Changing a minibinder against deoxyhypusine hydroxylase, side chain by side chain

The binder covered a mostly helical surface of deoxyhypusine hydroxylase, where exposed leucine, methionine and valine side chains lay among histidines and many acidic residues. It was a 70-residue minibinder that met this surface mainly through its first and third helices. All structures and shifts in binding described here were computed, and none was checked by experiment.

Target sequence: MFALRNLGDEEAVLALGDGLQCSSALFRHEIGYVLGQMQHPAAVPALRAALECSGESPMVRHEAAEALGSIGKEECLAVLQQFRGDGERVVKESCEVALDMLEYENSGQFQYADELVRLQG

Starting binder: MSRREVWERLKRRAHELFLEYIDSDREEAIRLFEEFAAGLPDSPFVREVVEYFLRSMRVMFEDVEEERAR

Folding the sequences together gives this model.
Amino acid sequence: MFALRNLGDEEAVLALGDGLQCSSALFRHEIGYVLGQMQHPAAVPALRAALECSGESPMVRHEAAEALGSIGKEECLAVLQQFRGDGERVVKESCEVALDMLEYENSGQFQYADELVRLQG
Amino acid sequence: MSRREVWERLKRRAHELFLEYIDSDREEAIRLFEEFAAGLPDSPFVREVVEYFLRSMRVMFEDVEEERAR
């Protein structure tokens, strides 16, 4: 099976990201969901913008947070950490769950090193 | 089953049920999600994610209902 990542994939992701300007919150939510499933880093700026927009529907914002968690790049972690204290409960919780998923996945080395430091101290 | 696998399975199931029941009985969707979740390993992380998606599904149903009432 040939690798499917190319310039066309990025262009498709950016075109889907334009759907986050649609007037329908349901449609914007679906775009966020699809972008999260694609897990392409080019989606991060659009998803970050949606999550950062306090006037955006909680339905869309929480899905953007979930999508950022699915992509899981360093910049996604930073944004999720920023919004884990959001006043909107579902947005706060989506960031927390995504970070819990990513922290365990990425922190195997940190947990091991942290255990070593504790044992050595 | 990894945390990512748990999260993706529950996320996908929640999304499927949301769309299937968007114009129907939302409580049936919630019940079916709980039934699906009961088949997964019992762990603190699984419980956390299940509780999260139960709340997020209700938020999504409520948001759609409010948007359509306008």

Each variant was made from the running best, initially the starting binder, and compared with it.

Changing glutamate 48 to arginine, in the binder's third helix, left predicted binding about the same. The glutamate had rested against target Val97, close to the like charge of Asp100. Arginine formed salt bridges with target Glu96 and Asp100, and binder Arg3 also paired with Asp100. The better charge match brought no clear benefit, perhaps because water competes well for exposed charges, and it was not kept.

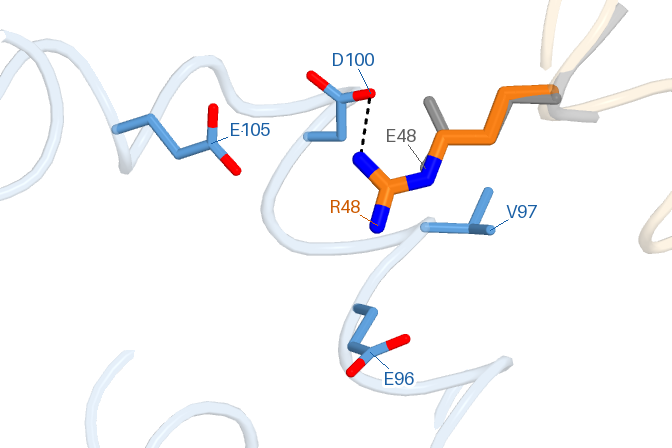
Glutamate 48 to arginine near target Glu96, Val97 and Asp100, with the old side chain gray, the new one orange and target residues blue. Here and below, any dashes link polar atoms that lie close in one sampled model; a bond that most other predictions lack is treated as absent in the text.

Phenylalanine 45 to glutamine, in the same helix, made little difference to the ranking. The ring had lain against target Asp100 and Met101, whereas glutamine found no lasting partner. Elsewhere, binder Arg3 lost its hydrogen bond to the target backbone, while binder Phe18 reached target His29 and binder Tyr52 bonded to target Ser94. These shifts may have balanced out. Phenylalanine stayed.

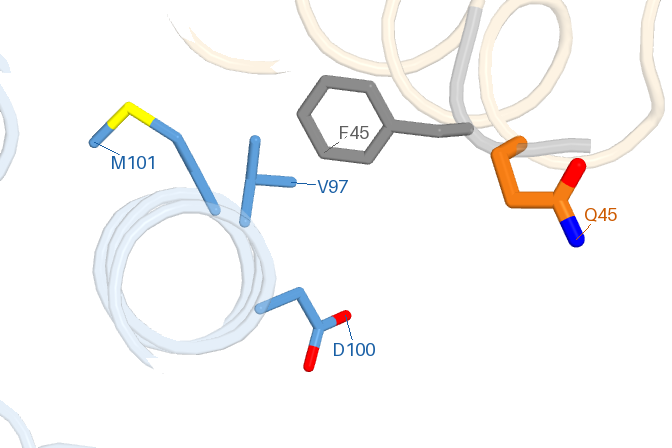
Phenylalanine 45 to glutamine beside target Val97, Asp100 and Met101.

In the first helix, glutamate 8 to threonine was neutral by the score. The shorter side chain gave up a hydrogen bond to target Ser70 without replacing it, which suggested that the bond contributed little. The change was set aside.

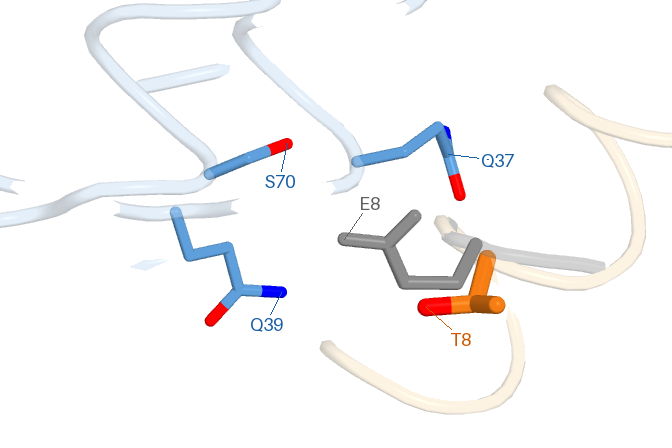
Glutamate 8 to threonine near target Gln37, Gln39 and Ser70.

Serine 56 to glycine, in the third helix, was predicted to weaken binding. Serine had only grazed target His62 and Val90, and glycine made no regular contact, although binder Tyr52 gained a hydrogen bond to target Ser94. So little lost contact hardly explained the result. Glycine's flexibility may have made the helix less stable, and serine was retained.

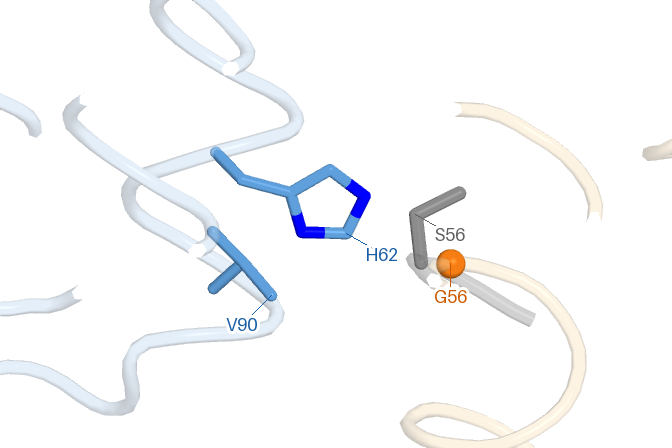
Serine 56 to glycine beside target His62 and Val90.

Arginine 4 to proline, near the start of the first helix, ranked level with the running best. Arginine had bonded to the backbone of target Ser70, leaned on Met101 and formed a salt bridge with Glu105. Proline simply rested against Met101 and Glu105. Helices often accept proline in their first turn, which may explain the tolerance, but the change was not adopted.

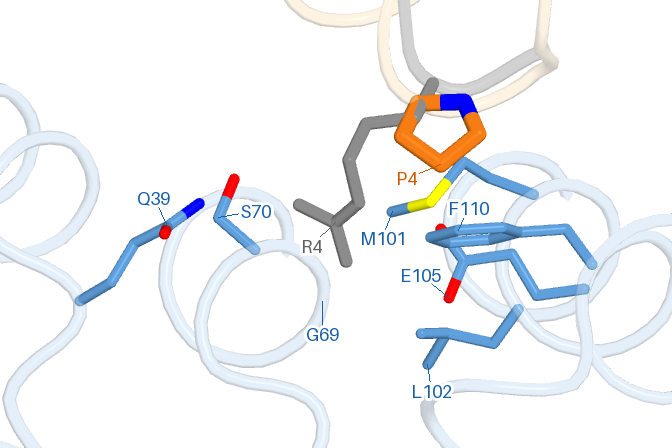
Arginine 4 to proline among target Ser70, Met101 and Glu105.

Methionine 60 to serine, in the third helix, was predicted to strengthen binding. Methionine had pressed against target His29 and His62, whereas serine hydrogen-bonded to His62 and touched Met59. Other binder residues gained contacts too: Phe18 with target His29, Ser56 with target His62, and Asp63 with the backbone of target Met59. Removing a bulky side chain plausibly let the surrounding surfaces fit together more closely. This variant became the running best.

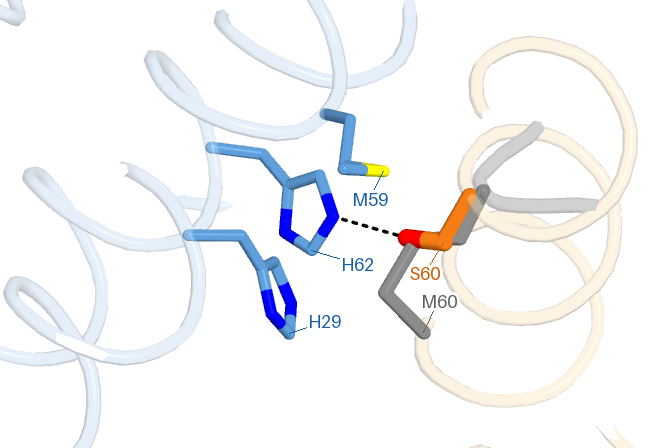
Methionine 60 to serine beside target His29, Met59 and His62.

On that new background, arginine 4 to proline gave neither a predicted gain nor a loss. Proline kept contact with target Met101 but surrendered the links to Ser70 and Glu105, and binder Arg3 shifted from target Tyr104 to Glu103. The polar contacts of binder Arg4 again looked dispensable, though it remained in place.

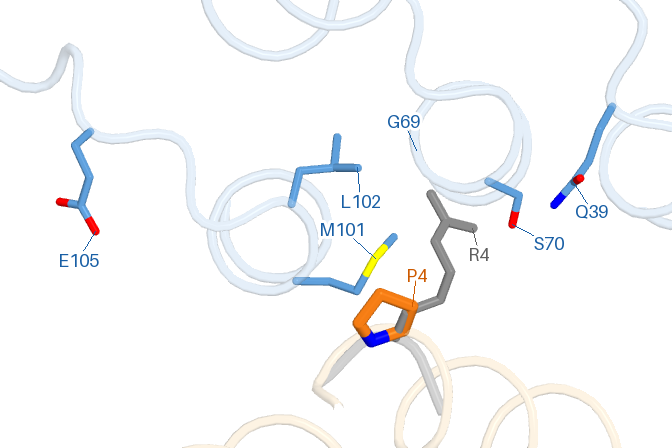
Arginine 4 to proline near target Ser70, Met101 and Glu105.

Glutamate 48 to arginine was also repeated, and it ranked about even with the running best. Arginine bridged to target Glu96 and Asp100 while preserving contact with Val97. Binder Arg3 gained a salt bridge to target Asp100, and binder Val49 came away from target Val97. Relieving the apparent repulsion had now made no clear difference on either background, so glutamate stayed.

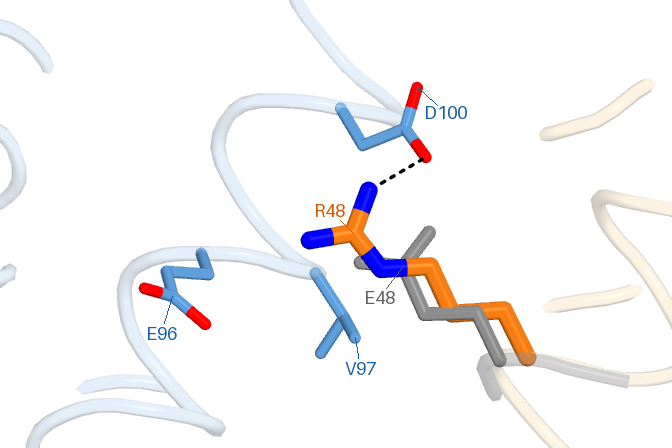
Glutamate 48 to arginine beside target Glu96, Val97 and Asp100.

Isoleucine 22 to phenylalanine, in a binder loop, together with glutamate 67 to isoleucine, late in the third helix, produced a large predicted loss. Phenylalanine lay against target Leu26 as its predecessor had. Binder Glu67 had touched target Ser24 and Ala25 and hydrogen-bonded to the Ala25 backbone, but isoleucine only brushed Ala25. A hydrocarbon side chain cannot make that bond, which offered one explanation, although the larger ring at position 22 might also have fitted poorly. Both changes were discarded.

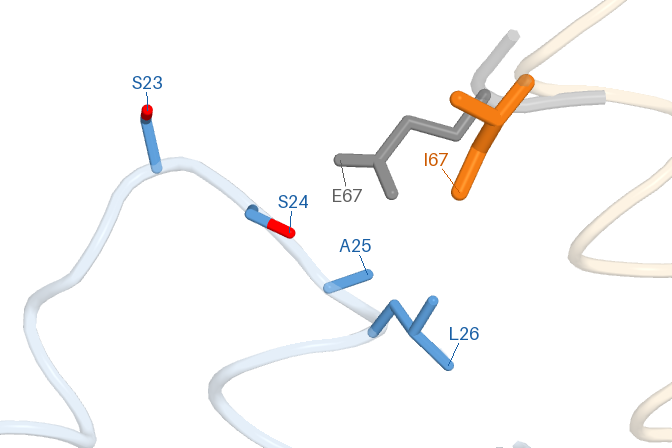
Glutamate 67 to isoleucine near target Ser23, Ser24, Ala25 and Leu26.

Valine 49 to leucine with aspartate 63 to arginine, both in the third helix, left the ranking essentially unchanged. Leucine maintained the contact with target Val97. Arginine lost the aspartate's hydrogen bonds to target Ser57 and the Met59 backbone, lying along Pro58 and Met59 instead. Binder Phe53 and Glu67 also lost packing against target Glu66 and Ala25, respectively. Arginine's long carbon stem may have offered some compensation, but neither change was kept.

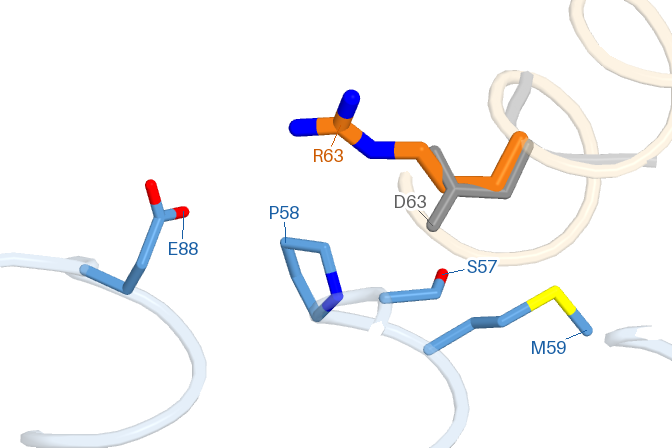
Aspartate 63 to arginine beside target Ser57, Pro58 and Met59.

Phenylalanine 45 to methionine with glutamate 67 to asparagine, toward opposite ends of the third helix, was predicted to diminish binding. Methionine did not hold the ring's contacts with target Asp100 and Met101. Asparagine, shorter than glutamate and uncharged, lost the bond to the target Ala25 backbone and only skimmed the surface. Among other shifts, binder Arg3 lost its bond to the target Asp100 backbone. The earlier tolerance of glutamine at position 45 cast suspicion on position 67, though neither change was tested alone. The pair was dropped.

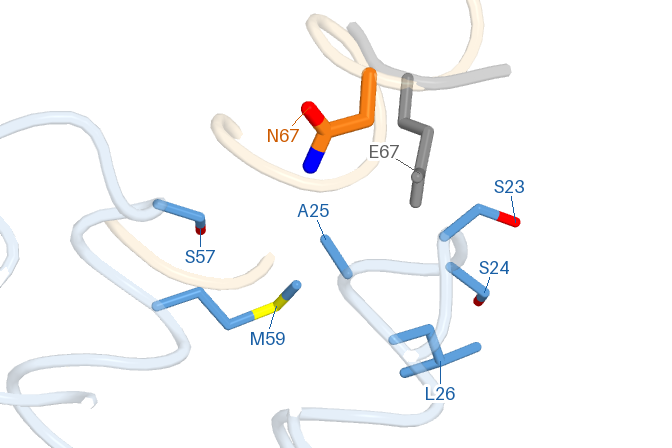
Glutamate 67 to asparagine near target Ser24, Ala25, Ser57 and Met59.

Serine 60 to glycine, in the third helix, was about equal by the score. The hydrogen bond to target His62 disappeared and contact with Met59 became marginal, while binder Phe18 picked up target Met59. Since glycine did as well without a hydroxyl, the earlier gain here probably owed more to small size than to that bond. Serine was carried forward.

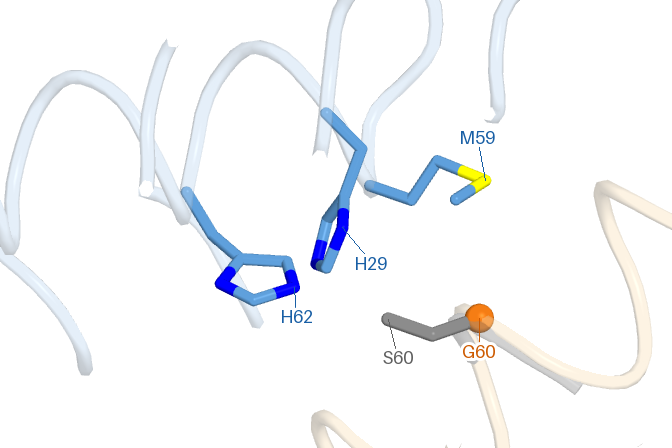
Serine 60 to glycine beside target His29, Met59 and His62.

Arginine 3 to leucine, in the first helix, ranked far worse. Arginine had hydrogen-bonded to the backbone of target Asp100 and lain against Met101 and Tyr104. The variant could not be placed reliably on the target, so leucine's contacts were unknown. A long, positive side chain may matter at this acidic edge, and arginine was retained.

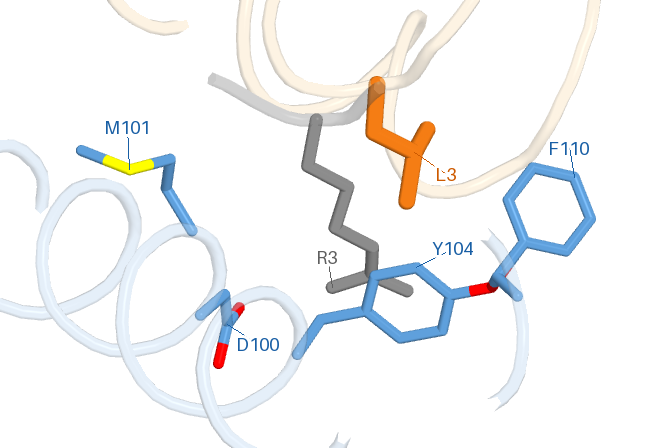
Arginine 3 to leucine, with the variant overlaid on the earlier design's pose, near target Asp100, Met101 and Tyr104.

Glutamate 8 to valine, further along that helix, had no clear effect on predicted binding. Like threonine, valine lost the bond to target Ser70, and binder Ser60 also slipped off target Met59. Position 8 again seemed permissive, and the running best stood.

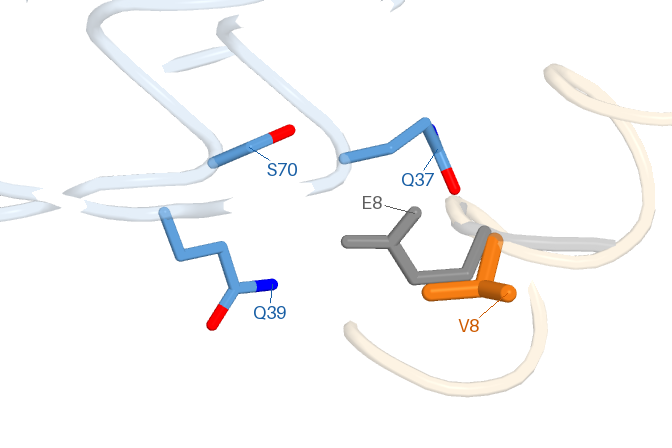
Glutamate 8 to valine near target Gln37, Gln39 and Ser70.

Tryptophan 7 to tyrosine in the first helix, combined with tyrosine 52 to leucine in the third, was predicted to boost binding. Tryptophan had touched target Glu66, Val97, Ala98 and Met101, of which tyrosine kept Val97 and Met101. Leucine still lay against target Glu93, Ser94 and Val97 but lacked the old hydrogen bonds to His62 and Glu66. Binder Arg55 gained contact with target Val90, while binder Arg3 lost its backbone bond and binder Val49 left target Val97.

Those contacts, mostly losses, did not explain the gain. Smaller side chains may have eased crowding or left target Glu66 better hydrated, and neither change could be credited alone. Both entered the running best.

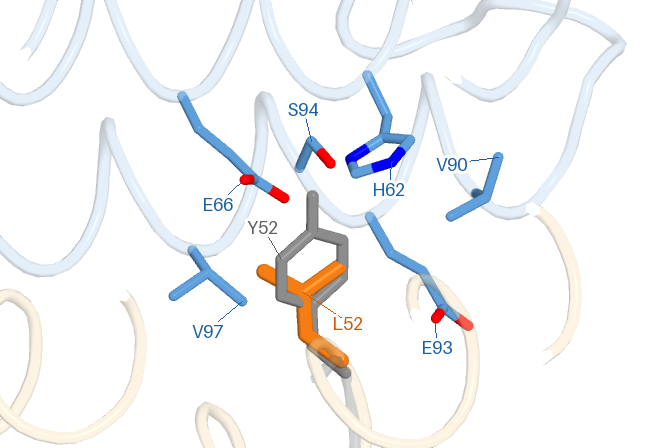
Tyrosine 52 to leucine among target His62, Glu66, Glu93, Ser94 and Val97.

Lysine 11 to arginine, in the first helix, ranked alongside the new running best. Both side chains lay against target Tyr33 and formed salt bridges with Glu63 and Glu66. Arginine added a hydrogen bond to target Ser70, and binder Tyr7 bonded to the target Glu66 backbone. Lysine apparently already supplied what this acidic patch needed, and it stayed.

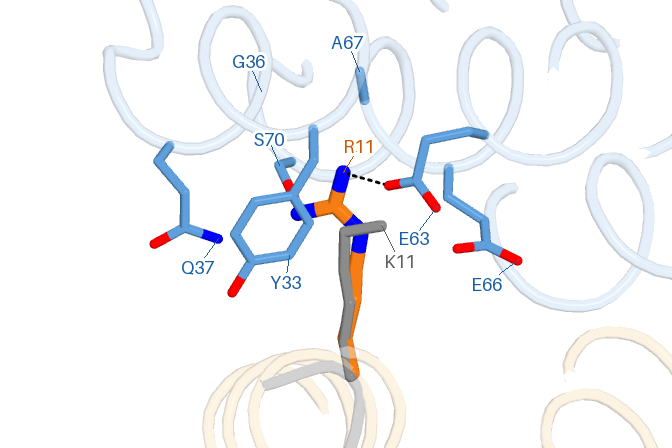
Lysine 11 to arginine beside target Tyr33, Glu63, Glu66 and Ser70.

Valine 59 to arginine, in the third helix, left predicted binding much as it was. Arginine preserved the packing against target Pro58 and Val90 and added a salt bridge to Glu88. The cost of immobilizing a flexible side chain may have offset the attraction, and the change was not taken up.

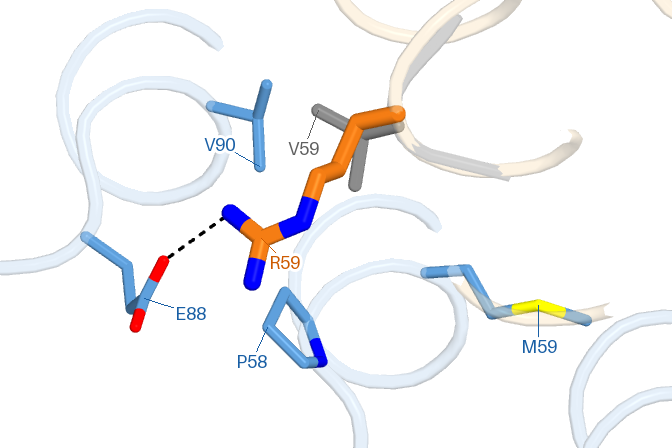
Valine 59 to arginine near target Pro58, Glu88 and Val90.

Arginine 3 to lysine, paired with valine 59 to arginine, was neither superior nor inferior by the score. In the running best, binder Arg3 formed a salt bridge with target Asp100 and touched Tyr104. Lysine did both and also reached Met101, while binder Arg59 again paired with target Glu88. Elsewhere, binder Tyr7 and Phe18 gained contact with target Glu66 and Met59, respectively. Because the change at position 59 had been neutral alone, lysine seemed an adequate substitute at position 3. Neither change was kept.

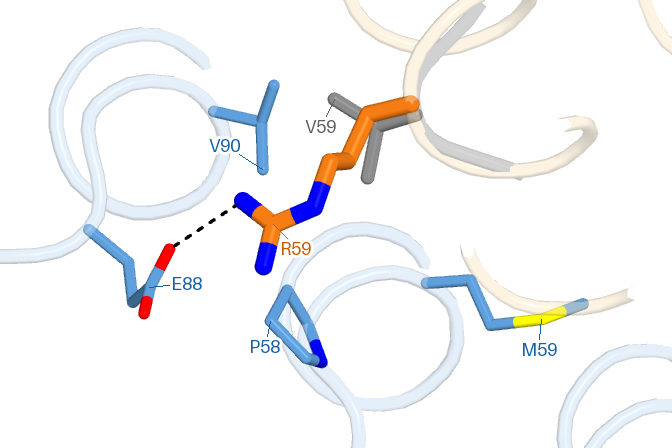
Valine 59 to arginine beside target Pro58, Met59, Glu88 and Val90.

The best design overall carried methionine 60 to serine, tryptophan 7 to tyrosine and tyrosine 52 to leucine. It ranked better than the starting binder, and its interface was predicted with confidence.

Final binder: MSRREVYERLKRRAHELFLEYIDSDREEAIRLFEEFAAGLPDSPFVREVVELFLRSMRVSFEDVEEERAR

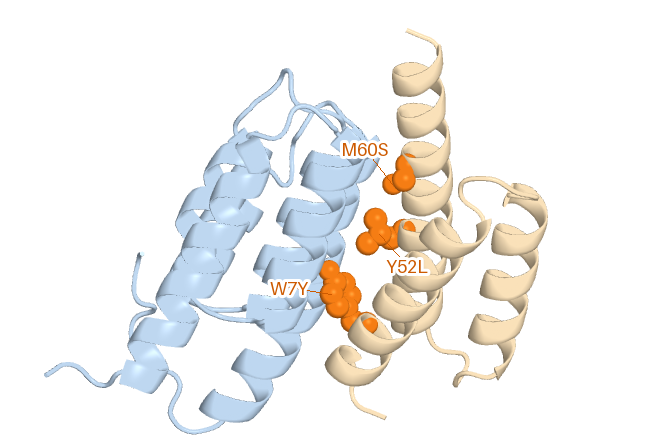
The whole final complex, with the target pale blue, the binder pale orange and the side chains that differ from the start shown as orange spheres.

Against this target, the predictions favored a small residue, serine or glycine, at binder position 60, facing target Met59 and His62. They also favored binder Tyr7 and Leu52, as a pair, around target Val97. Arginine or lysine suited binder position 3 beside target Asp100, and position 11 beside target Glu63 and Glu66. Glutamate looked worth keeping at binder position 67 for its bond to the target Ala25 backbone, although that evidence came only from paired changes. Binder His15 against target Glu30 and Tyr33, and binder Phe18 against target Leu26, were part of both the starting and final interfaces but were never varied.

The predictions argued against leucine at binder position 3, glycine at 56, the bulk of methionine at 60, and both combinations that replaced Glu67. Positions 4 and 8 tolerated losing their polar contacts, and extra salt bridges from positions 48 and 59 earned nothing clear. Overall, the predictions favored trimming bulk in the middle of the interface while keeping the charged residues at binder positions 3 and 67 at its ends.